# A nanobody on a RelE/ParE-family toxin: side chains against a helical face and a strand edge

The target was a type II toxin-antitoxin system toxin of the RelE/ParE family, from Verrucomicrobiota; the sequence used may be one domain of it. The binder was a nanobody. Every structure and every outcome below came from a model's prediction, and none was measured.

Target sequence: MDRRLVWTEKASGDIEATVRYIARRDPGAAARMGLGIYDRAQILLTQPEAGTILDEQRDGGWRKLIFRRWKIVYAIRGDAVIVGRVWPAAMGEADMQTPL

Starting nanobody sequence: QVQLQESGGGLVQAGGSLRLSCAASRSLSDFANFNWYRQPPGMQRELVATIFRGGDALYADSVKGRFTISRDRARNTVYLQMNSLKPEDTGVYYCNALYYIRSLGVYESYWGQGTQVTVSS

Computed backbone of the complex, before any changes:
Amino acid sequence: MDRRLVWTEKASGDIEATVRYIARRDPGAAARMGLGIYDRAQILLTQPEAGTILDEQRDGGWRKLIFRRWKIVYAIRGDAVIVGRVWPAAMGEADMQTPL
Amino acid sequence: QVQLQESGGGLVQAGGSLRLSCAASRSLSDFANFNWYRQPPGMQRELVATIFRGGDALYADSVKGRFTISRDRARNTVYLQMNSLKPEDTGVYYCNALYYIRSLGVYESYWGQGTQVTVSS
């Protein structure tokens, strides 16, 4: 069975906002970051458990996959891997109380 | 069913130009972004350009200043203008986009079938 990689509206918006923020000062860095986030997430199609568990409960809901200074926050739901947020690693924890 | 169809590839001399097209079977406003990837002979596919719904564009360092991604909402088509082409630009170029699935409330990735670009010296 083929696994699907899907992105919430919040995750898509996070990437665009991040790229815009960086691009105002360093368009090259913005390009590398934005393009790199999409490339990094592709690993989840074959290695959905590559990220570490994000919440403190071991029952597993959300996981994070680190790319440079960013967290790709995702969950595994059936045949889908759902990217819920893309968040700066230095900022506070992403608010993932509602799965989507 | 979402379909992306690339066209505009071909054989061109170094220094020349080509414009690739990616025709979408859905309104461009329903996509979060459009991307161009390329796969050089015997190498892994690489992302070269992205355009977001808001119009911002990103380019890989290897193509910046030579390639321009753009769109025509009336024709549901995204373009890649490739100028000052080099033999290193040879490869299969793929259109890719994140389409909004209303019933699921998420974006999902879709791929075209590719168009060959060959740059001779």

Residues are numbered sequentially along each chain as shown, not by an antibody scheme.

The site posed a mixed chemical problem. Its helices offered a greasy strip (Ile15, Val19, Ala30, Ala31, Leu35) edged with charge (Glu9, Glu16, Arg20, Arg32). Beside them lay a strand with Arg4, Val6 and Trp7. A binder had to bury hydrophobic side chains on the strip and still answer charges of both signs around it.

In the starting model, CDR2 of the nanobody lay along the helices through Phe52, Asp56 and Leu58, while CDR3 covered the strand through Leu98, Val106, Tyr107 and Glu108. Asn33 in CDR1 hydrogen-bonded to target Tyr38. From the framework, Leu47 packed on Leu35 and Asp61 formed a salt bridge with Arg32. This was the first baseline.

## CDR2 along the helices

The first candidate carried two mutations, aspartate 56 to serine in CDR2 and leucine 104 to phenylalanine in CDR3. Asp56 formed a salt bridge with target Arg20 but also sat near the like charge of Glu16; Leu104 had no steady contact with the target. The pair was predicted to impair binding, and the baseline stayed. Neither new side chain was placed with confidence. Serine offers neither charge nor greasy bulk, which may have weakened this edge, but the two effects could not be separated.

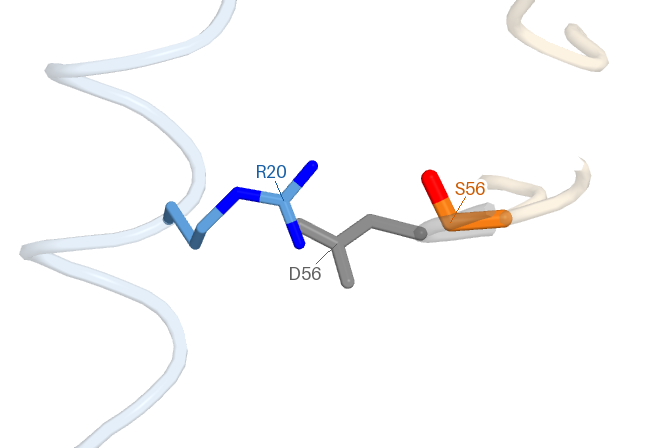
Close-up of aspartate 56 to serine, with the old side chain in gray, the new one in orange and target Arg20 in blue. Throughout, dashed lines are the polar contacts of just the one model drawn; only those that persist from model to model count as bonds in the text.

The next candidate combined phenylalanine 52 to serine with tyrosine 59 to phenylalanine, both in CDR2. Phe52 packed on target Ile15, Glu16 and Val19, whereas Tyr59 only grazed Ala31 and Leu35. This was a poorer predicted binder, so the baseline was kept. The model gave no reliable position for either replacement. A likely contributor was the loss of the large ring at 52, since serine is too small to cover the same surface.

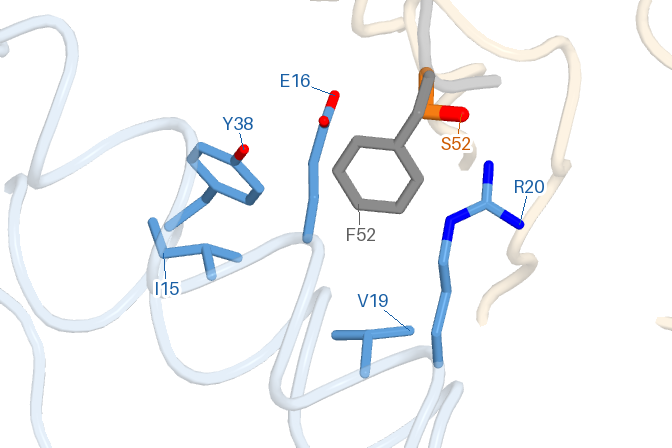
Close-up of phenylalanine 52 to serine, with target Ile15, Glu16, Val19, Arg20 and Tyr38.

Asparagine 33 to methionine, in CDR1, was then paired with leucine 58 to aspartate, in CDR2. Asn33 made the hydrogen bond to target Tyr38, and Leu58 packed on Val19, Ala31 and Gly34. The candidate was predicted to be strongly deleterious and was not carried forward. No dependable pose came with it. Putting a negative charge against a greasy patch is unfavorable, which probably counted, though methionine also gave up the polar group at 33.

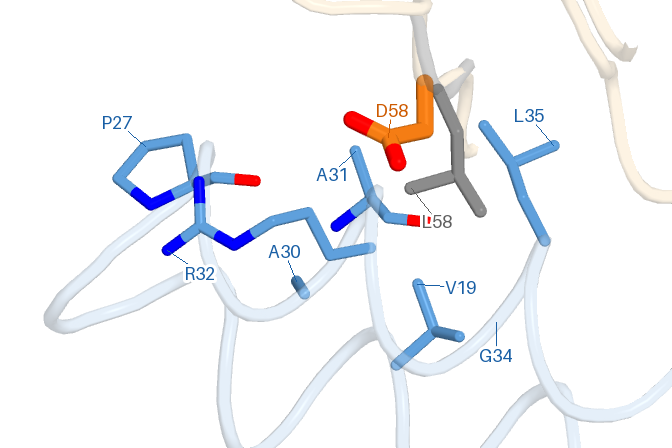
Close-up of leucine 58 to aspartate, laid onto the earlier design's pose, with target Val19, Ala31, Gly34, Leu35 and nearby residues.

Another pair joined alanine 32 to serine, in CDR1, with leucine 58 to isoleucine. Ala32 had only slight contact with target Ser12; Leu58 had the packing just described. Binding was predicted to be impaired, and the baseline did not change. Yet the modelled contacts looked fuller: Ser32 hydrogen-bonded to Ser12, Ile58 kept its neighbors and added Leu35, and the binder's Asp61 packed on Arg32. The contacts therefore did not explain the result.

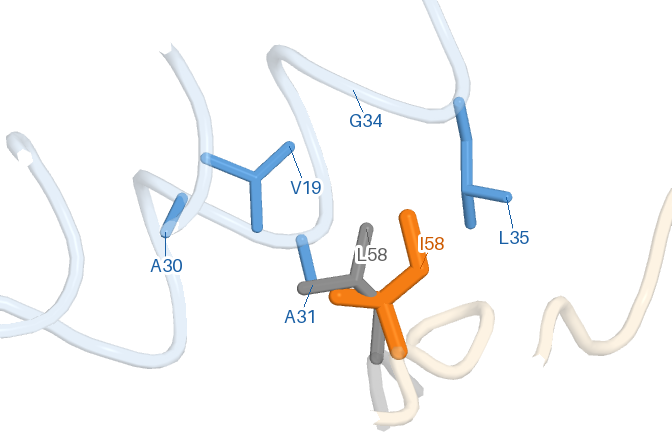
Close-up of leucine 58 to isoleucine, with target Val19, Ala30, Ala31, Gly34 and Leu35.

## CDR2 and CDR3 on either side of the site

Threonine 50 to isoleucine, in CDR2, came together with valine 106 to phenylalanine, in CDR3. Thr50 had a marginal contact with target Leu35, and Val106 packed on Val6 and Thr8. The candidate was predicted to be neutral and the baseline was retained. Ile50 now packed on Leu35 and Tyr38, while Phe106 held its two contacts and reached Ile82. The larger side chains touched more of the target, but that extra contact brought no predicted gain.

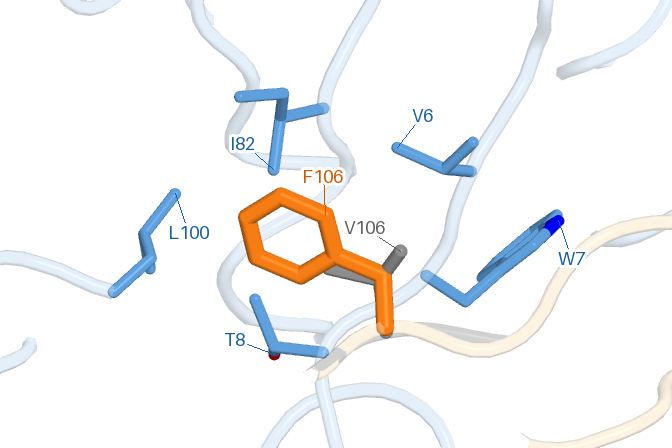
Close-up of valine 106 to phenylalanine, with target Val6, Trp7, Thr8, Ile82 and Leu100.

Leucine 58 to isoleucine appeared again, this time with tyrosine 107 to phenylalanine in CDR3. Tyr107 shared a backbone-to-backbone hydrogen bond with target Trp7 and packed on Trp7, Glu9 and Ser12. The pair was a far poorer predicted binder, and the baseline held. Neither residue could be placed confidently. Phenylalanine keeps the ring but loses the hydroxyl, so a missing polar group beside Glu9 and Ser12 may have mattered; the pairing left this uncertain.

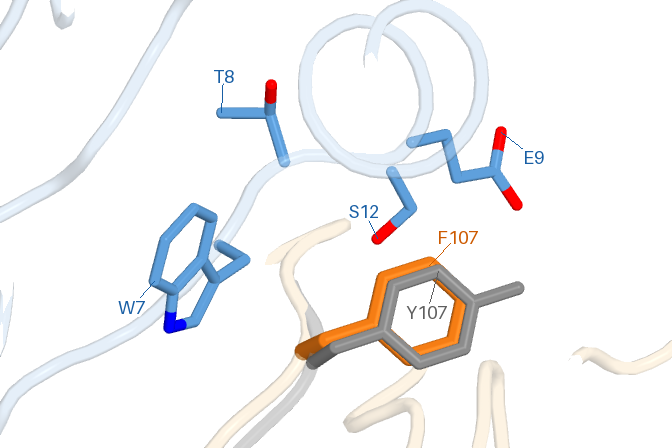
Close-up of tyrosine 107 to phenylalanine, with target Trp7, Thr8, Glu9 and Ser12.

A single mutation followed: leucine 104 to glutamate, in CDR3. Leu104 had been making no steady contact with the target. The change was predicted to improve binding, and Glu104 was carried into the new baseline. It formed a salt bridge with target Arg4, which the binder's Glu108 already engaged. Tyr107 no longer packed on Trp7, though its backbone hydrogen bond remained. A negative charge beside an arginine is a plausible source of the gain, and here no second mutation clouded the reading.

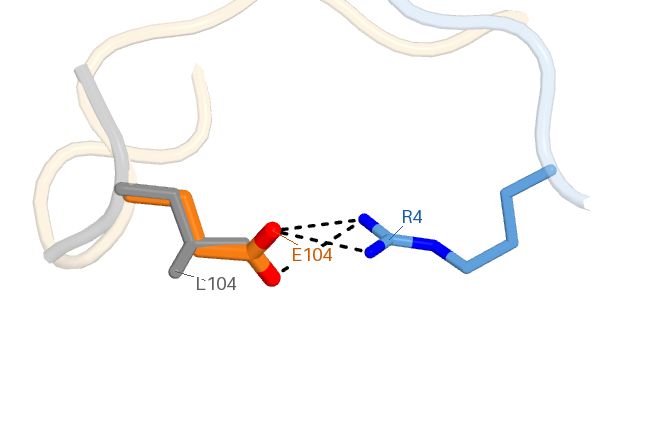
Close-up of leucine 104 to glutamate, with target Arg4.

On this baseline, glycine 54 in CDR2 was changed to tyrosine. Gly54 had made only faint contact with target Glu16. The mutation was predicted to be neutral, so glycine stayed. Tyr54 packed on both Glu16 and Arg20, yet this added surface did not register as better predicted binding, and the contacts gave no clear reason why.

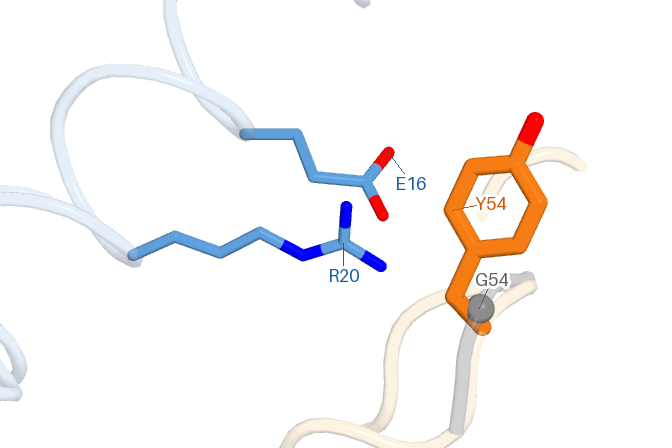
Close-up of glycine 54 to tyrosine, with target Glu16 and Arg20.

Leucine 58 to methionine was next joined by isoleucine 101 to tryptophan in CDR3. In the current baseline Leu58 packed on target Val19 and Ala31, and Ile101 lay at the margin of Arg4. The pair was predicted to be highly deleterious and was dropped. Its placement was too uncertain to read contacts from. Tryptophan is much bulkier than isoleucine and may have been hard to fit, but methionine's share of the loss is unknown.

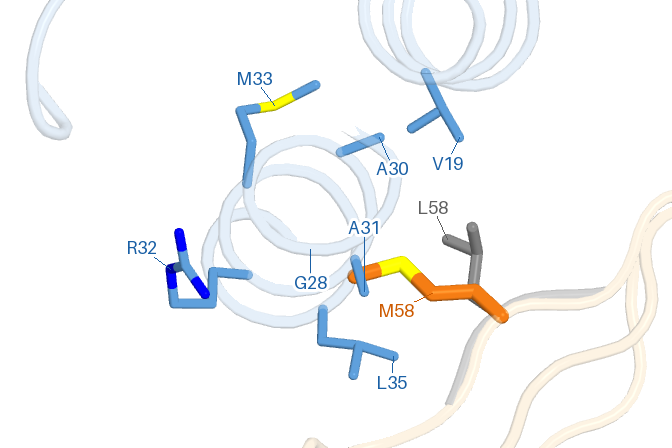
Close-up of leucine 58 to methionine, laid onto the earlier design's pose, with target Val19, Ala30, Ala31, Leu35 and nearby residues.

## Tyr107 beside the strand and first helix

Tyrosine 107 to serine was tested alone. Tyr107 held its backbone hydrogen bond with target Trp7 and packed on Glu9 and Ser12. Binding was predicted to be severely impaired, and the baseline remained. The model could not settle Ser107 in the interface. Serine is polar but small, so it probably could not fill the space that tyrosine occupied. With only one change made, the loss belonged to position 107.

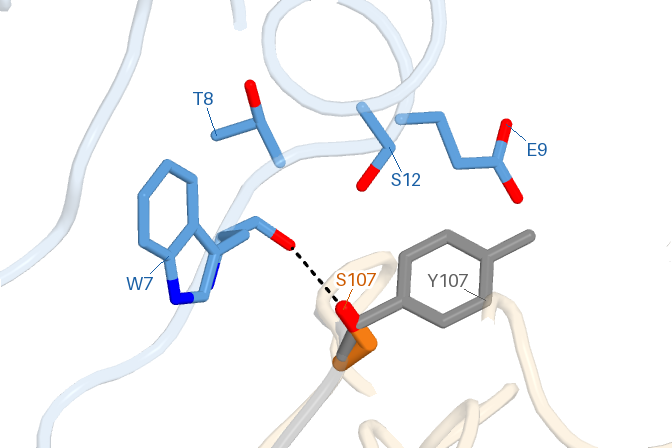
Close-up of tyrosine 107 to serine, with target Trp7, Thr8, Glu9 and Ser12.

Tyrosine 107 to glutamate was then combined with tyrosine 59 to glutamate. Tyr107 had the same contacts as before, and Tyr59 only brushed target Ala31. The candidate was predicted to be about as good as the baseline, which was left unchanged. Glu107 kept the backbone hydrogen bond, packed on Trp7 and Glu9, and hydrogen-bonded to Ser12, despite lying near the like charge of Glu9. Glu59 stayed peripheral, near Ala31 and Leu35. Elsewhere, Phe52 gained packing on Ile15 and Tyr38 and the backbone of Gly54 hydrogen-bonded to Glu16, while Leu98 lost Tyr38 and Val106 lost Trp7. The new polar contacts may have offset the charge repulsion.

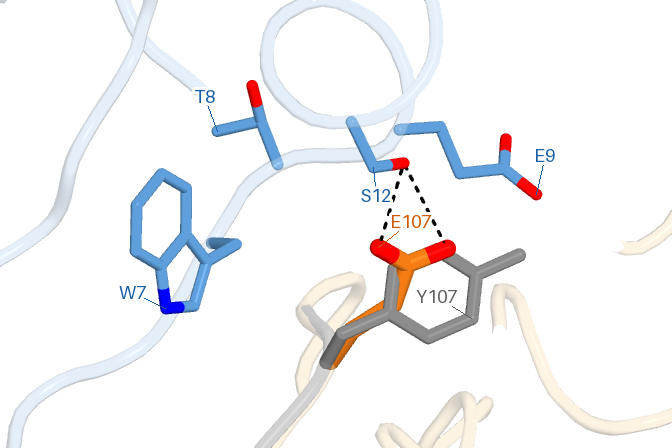
Close-up of tyrosine 107 to glutamate, with target Trp7, Thr8, Glu9 and Ser12.

Two aspartates came next: asparagine 33 to aspartate in CDR1 and leucine 98 to aspartate in CDR3. Asn33 hydrogen-bonded to target Tyr38, and Leu98 packed on Trp7 and Tyr38. This was a much poorer predicted binder, and neither mutation was kept. Neither aspartate had a trustworthy pose. A charged group is a poor substitute for leucine against two aromatic residues, which may explain part of the loss.

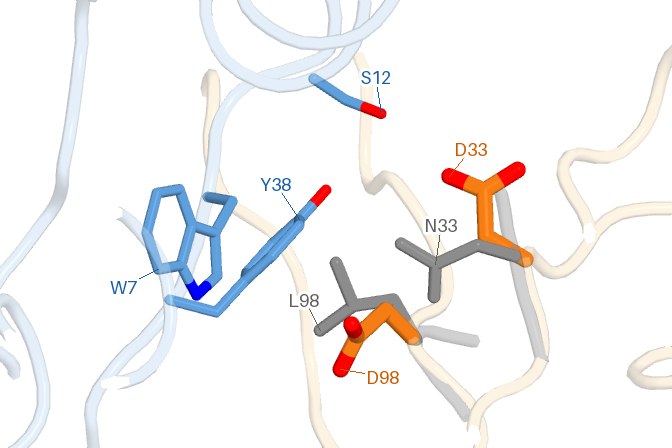
Close-up of leucine 98 to aspartate and asparagine 33 to aspartate, laid onto the earlier design's pose, with target Trp7, Ser12 and Tyr38.

Tyrosine 107 to valine was paired with tyrosine 59 to phenylalanine. The old Tyr107 contacts were again Trp7, Glu9 and Ser12 of the target, with Tyr59 at the edge near Ala31. The candidate was predicted to impair binding greatly, so the baseline stood. No firm placement was available for the new residues. Valine is smaller than tyrosine and has no polar group, a poor match for Glu9 and Ser12, although the change at 59 was not tested separately.

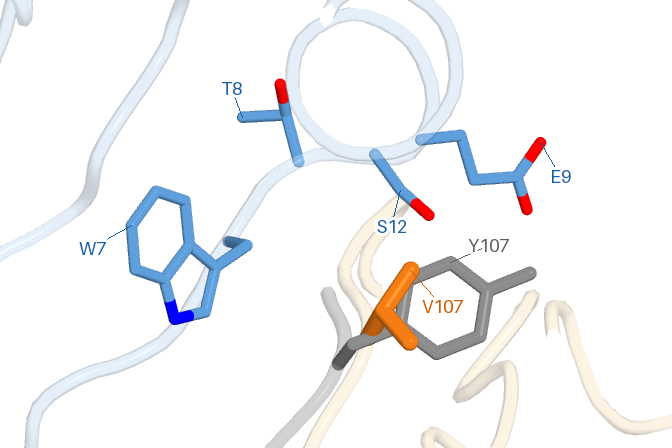
Close-up of tyrosine 107 to valine, with target Trp7, Thr8, Glu9 and Ser12.

## CDR2 revisited beside CDR3

Phenylalanine 52 to tyrosine and asparagine in place of tyrosine 59 formed the next candidate. Phe52 packed on target Glu16 and Val19 in this baseline; Tyr59 still barely reached Ala31. The pair was a better predicted binder and became the baseline. Tyr52 packed on Ile15, Glu16 and Val19, and Asn59 stayed at the margin of Ala31 and Leu35. The backbone of Gly54 gained a hydrogen bond to Glu16, and Leu58 gained packing on Leu35. Tyrosine keeps the ring and adds a polar group, which may suit a surface both greasy and charged; asparagine's contribution was not isolated.

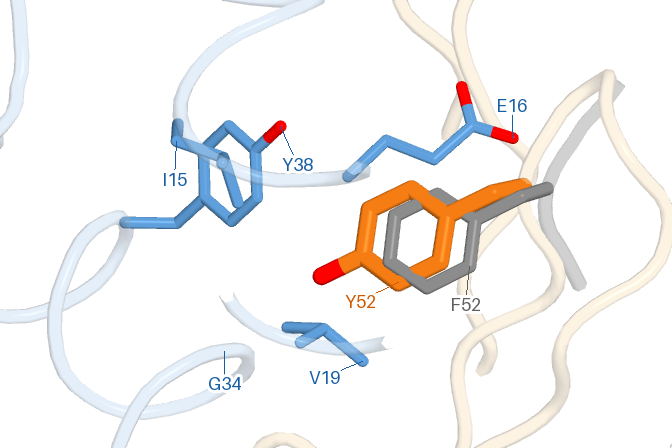
Close-up of phenylalanine 52 to tyrosine, with target Ile15, Glu16, Val19, Gly34 and Tyr38.

From there, tyrosine 52 to histidine was combined with tyrosine 107 to methionine. Tyr52 had its three helix contacts, and Tyr107 its backbone hydrogen bond with target Trp7 and packing on Glu9 and Ser12. The pair was predicted to be markedly deleterious, and both tyrosines were retained. The modelled interface was not reliable enough to show replacement contacts. Both mutations removed a tyrosine, and methionine in particular lacks its ring and hydroxyl, but the loss could not be divided between them.

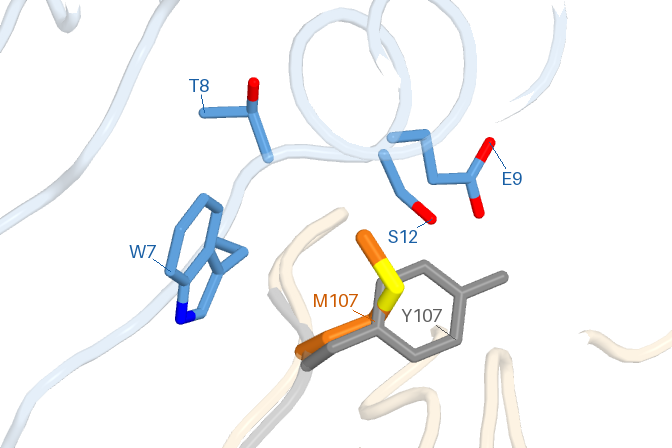
Close-up of tyrosine 107 to methionine, with target Trp7, Thr8, Glu9 and Ser12.

Aspartate 56 to valine was then made with leucine 58 to isoleucine. Asp56 still faced both target Glu16 and Arg20, repelled by one and bridged to the other. Leu58 packed on Val19, Ala30, Ala31, Gly34 and Leu35. The pair was predicted to be beneficial, and both mutations entered the baseline. Val56 packed on Glu16 and Arg20, Ile58 on Ala31, Gly34 and Leu35, and Tyr107 gained a hydrogen bond to Glu9. Removing the like charge near Glu16 may have outweighed losing the salt bridge, though the two mutations were not separated.

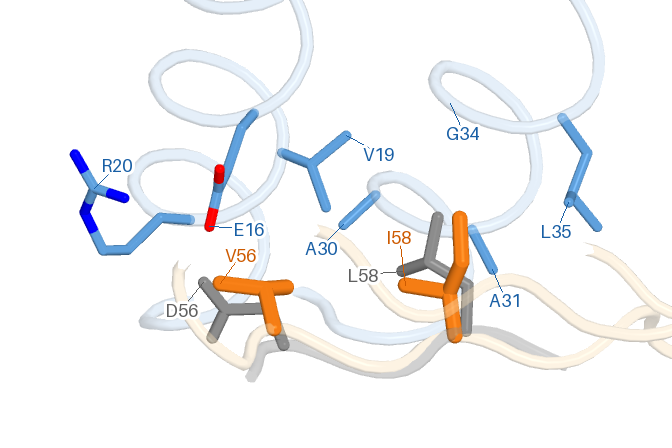
Close-up of leucine 58 to isoleucine and aspartate 56 to valine, with target Glu16, Val19, Arg20, Ala31, Gly34 and Leu35.

Threonine 50 to leucine, in CDR2, was joined with leucine 98 to proline, in CDR3. Thr50 barely met target Leu35, while Leu98 packed on Trp7 and Tyr38. Binding was predicted to be greatly impaired, and the baseline was unchanged. Leu50 packed on Tyr38, but Pro98 had no steady contact with the target. Val106 also lost Trp7, while Tyr107 gained packing on Thr8. The lost hydrophobic contact at 98 was the likeliest visible cause, not a proven one.

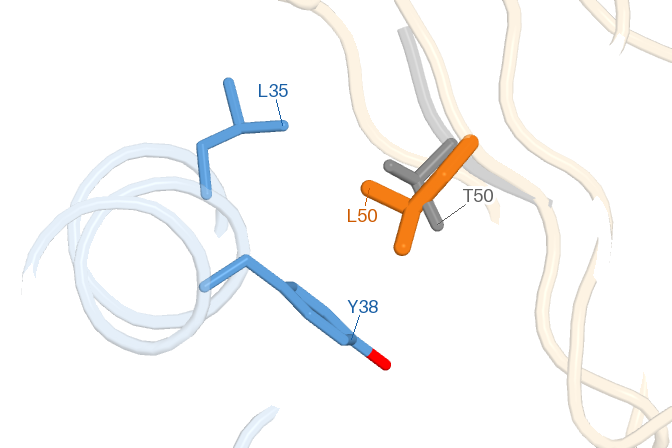
Close-up of threonine 50 to leucine, with target Leu35 and Tyr38.

## Positions 107 and 52 once more

Tyrosine 107 to arginine was made on its own. Tyr107 now hydrogen-bonded to target Glu9 and packed on it, in addition to its backbone hydrogen bond with Trp7. The mutation was predicted to be strongly deleterious, so tyrosine remained. Arg107 had no dependable placement. Arginine's charge is opposite to that of Glu9, so charge matching alone evidently did not make up for the loss of the tyrosine in the prediction.

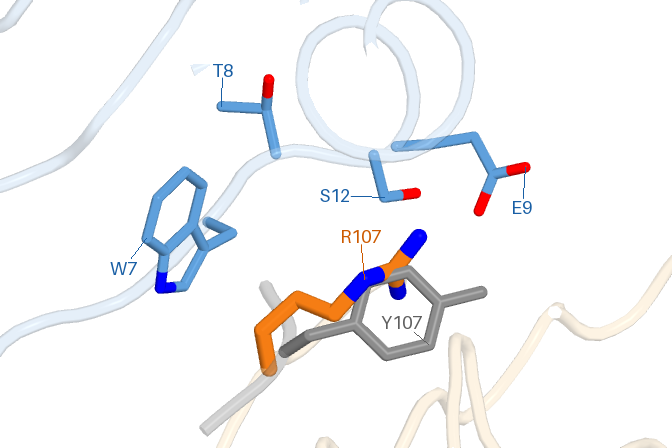
Close-up of tyrosine 107 to arginine, laid onto the earlier design's pose, with target Trp7, Thr8, Glu9 and Ser12.

Tyrosine 107 to tryptophan was paired with tyrosine 52 to valine. Tyr107 had the contacts just described, and Tyr52 packed on target Ile15, Glu16 and Val19. This was a far poorer predicted binder, and the baseline was kept. Neither new side chain was modelled with confidence. Tryptophan is aromatic but larger, and valine gives up the ring at 52; either could have contributed.

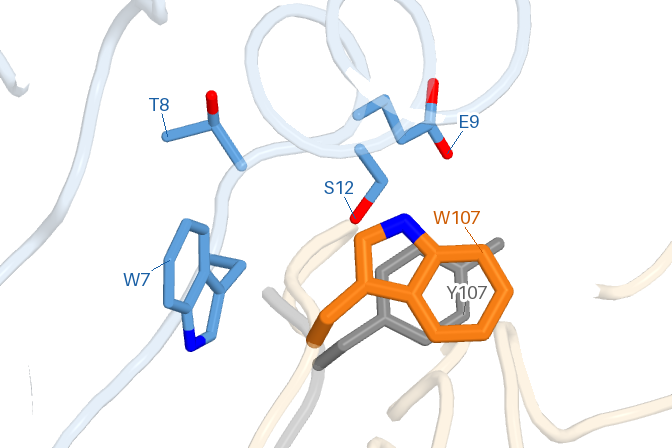
Close-up of tyrosine 107 to tryptophan, with target Trp7, Thr8, Glu9 and Ser12.

## The assembled interface

The best design was the last baseline, carrying tyrosine 52, valine 56, isoleucine 58, asparagine 59 and glutamate 104. It was predicted to bind far better than the starting nanobody, with a confidently modelled interface. That interface also included a salt bridge from the binder's unmutated Arg53 to target Glu9.

Final nanobody sequence: QVQLQESGGGLVQAGGSLRLSCAASRSLSDFANFNWYRQPPGMQRELVATIYRGGVAINADSVKGRFTISRDRARNTVYLQMNSLKPEDTGVYYCNALYYIRSEGVYESYWGQGTQVTVSS

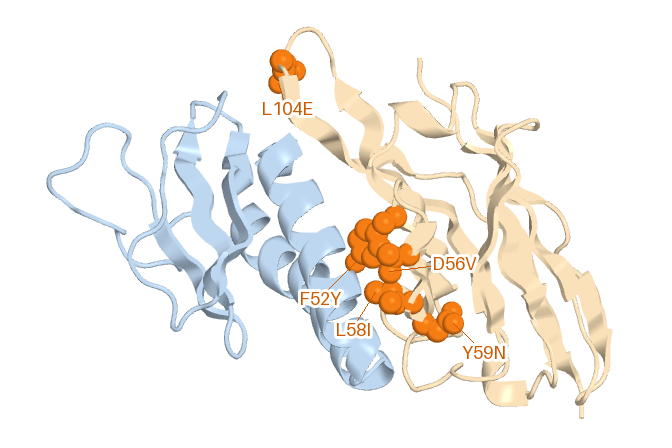
The whole final complex, with the target in pale blue, the binder in pale orange and the side chains that differ from the start as orange spheres.

## What this target wants from a binder

The predictions favored tyrosine at 107 most consistently. Serine and arginine each failed there alone, and phenylalanine, valine, methionine and tryptophan failed in pairs. Glutamate, also in a pair, was the one tolerated alternative. At 104, glutamate was the clearest single gain, answering target Arg4 with negative charge.

Along the helices, the predictions favored an aromatic side chain at 52, with tyrosine in the improved pair, and a branched greasy residue at 58. Isoleucine at 58 had mixed results that depended on its partners, while aspartate and methionine appeared only in poor pairs. Valine at 56 belonged to a beneficial pair, whereas serine did not. Position 59 stayed peripheral, so asparagine's value there remains open.

Leucine at 98 is best kept against Trp7 and Tyr38, since the pairs containing aspartate or proline fared badly. Asparagine at 33 is also a sensible choice for its hydrogen bond to Tyr38, though its replacements were never tested alone. What to avoid is charge buried on the greasy strip, small residues in place of tyrosine at 107, and the assumption that more contact means better binding: larger side chains at 54, and at 50 and 106 together, added contacts without a predicted gain.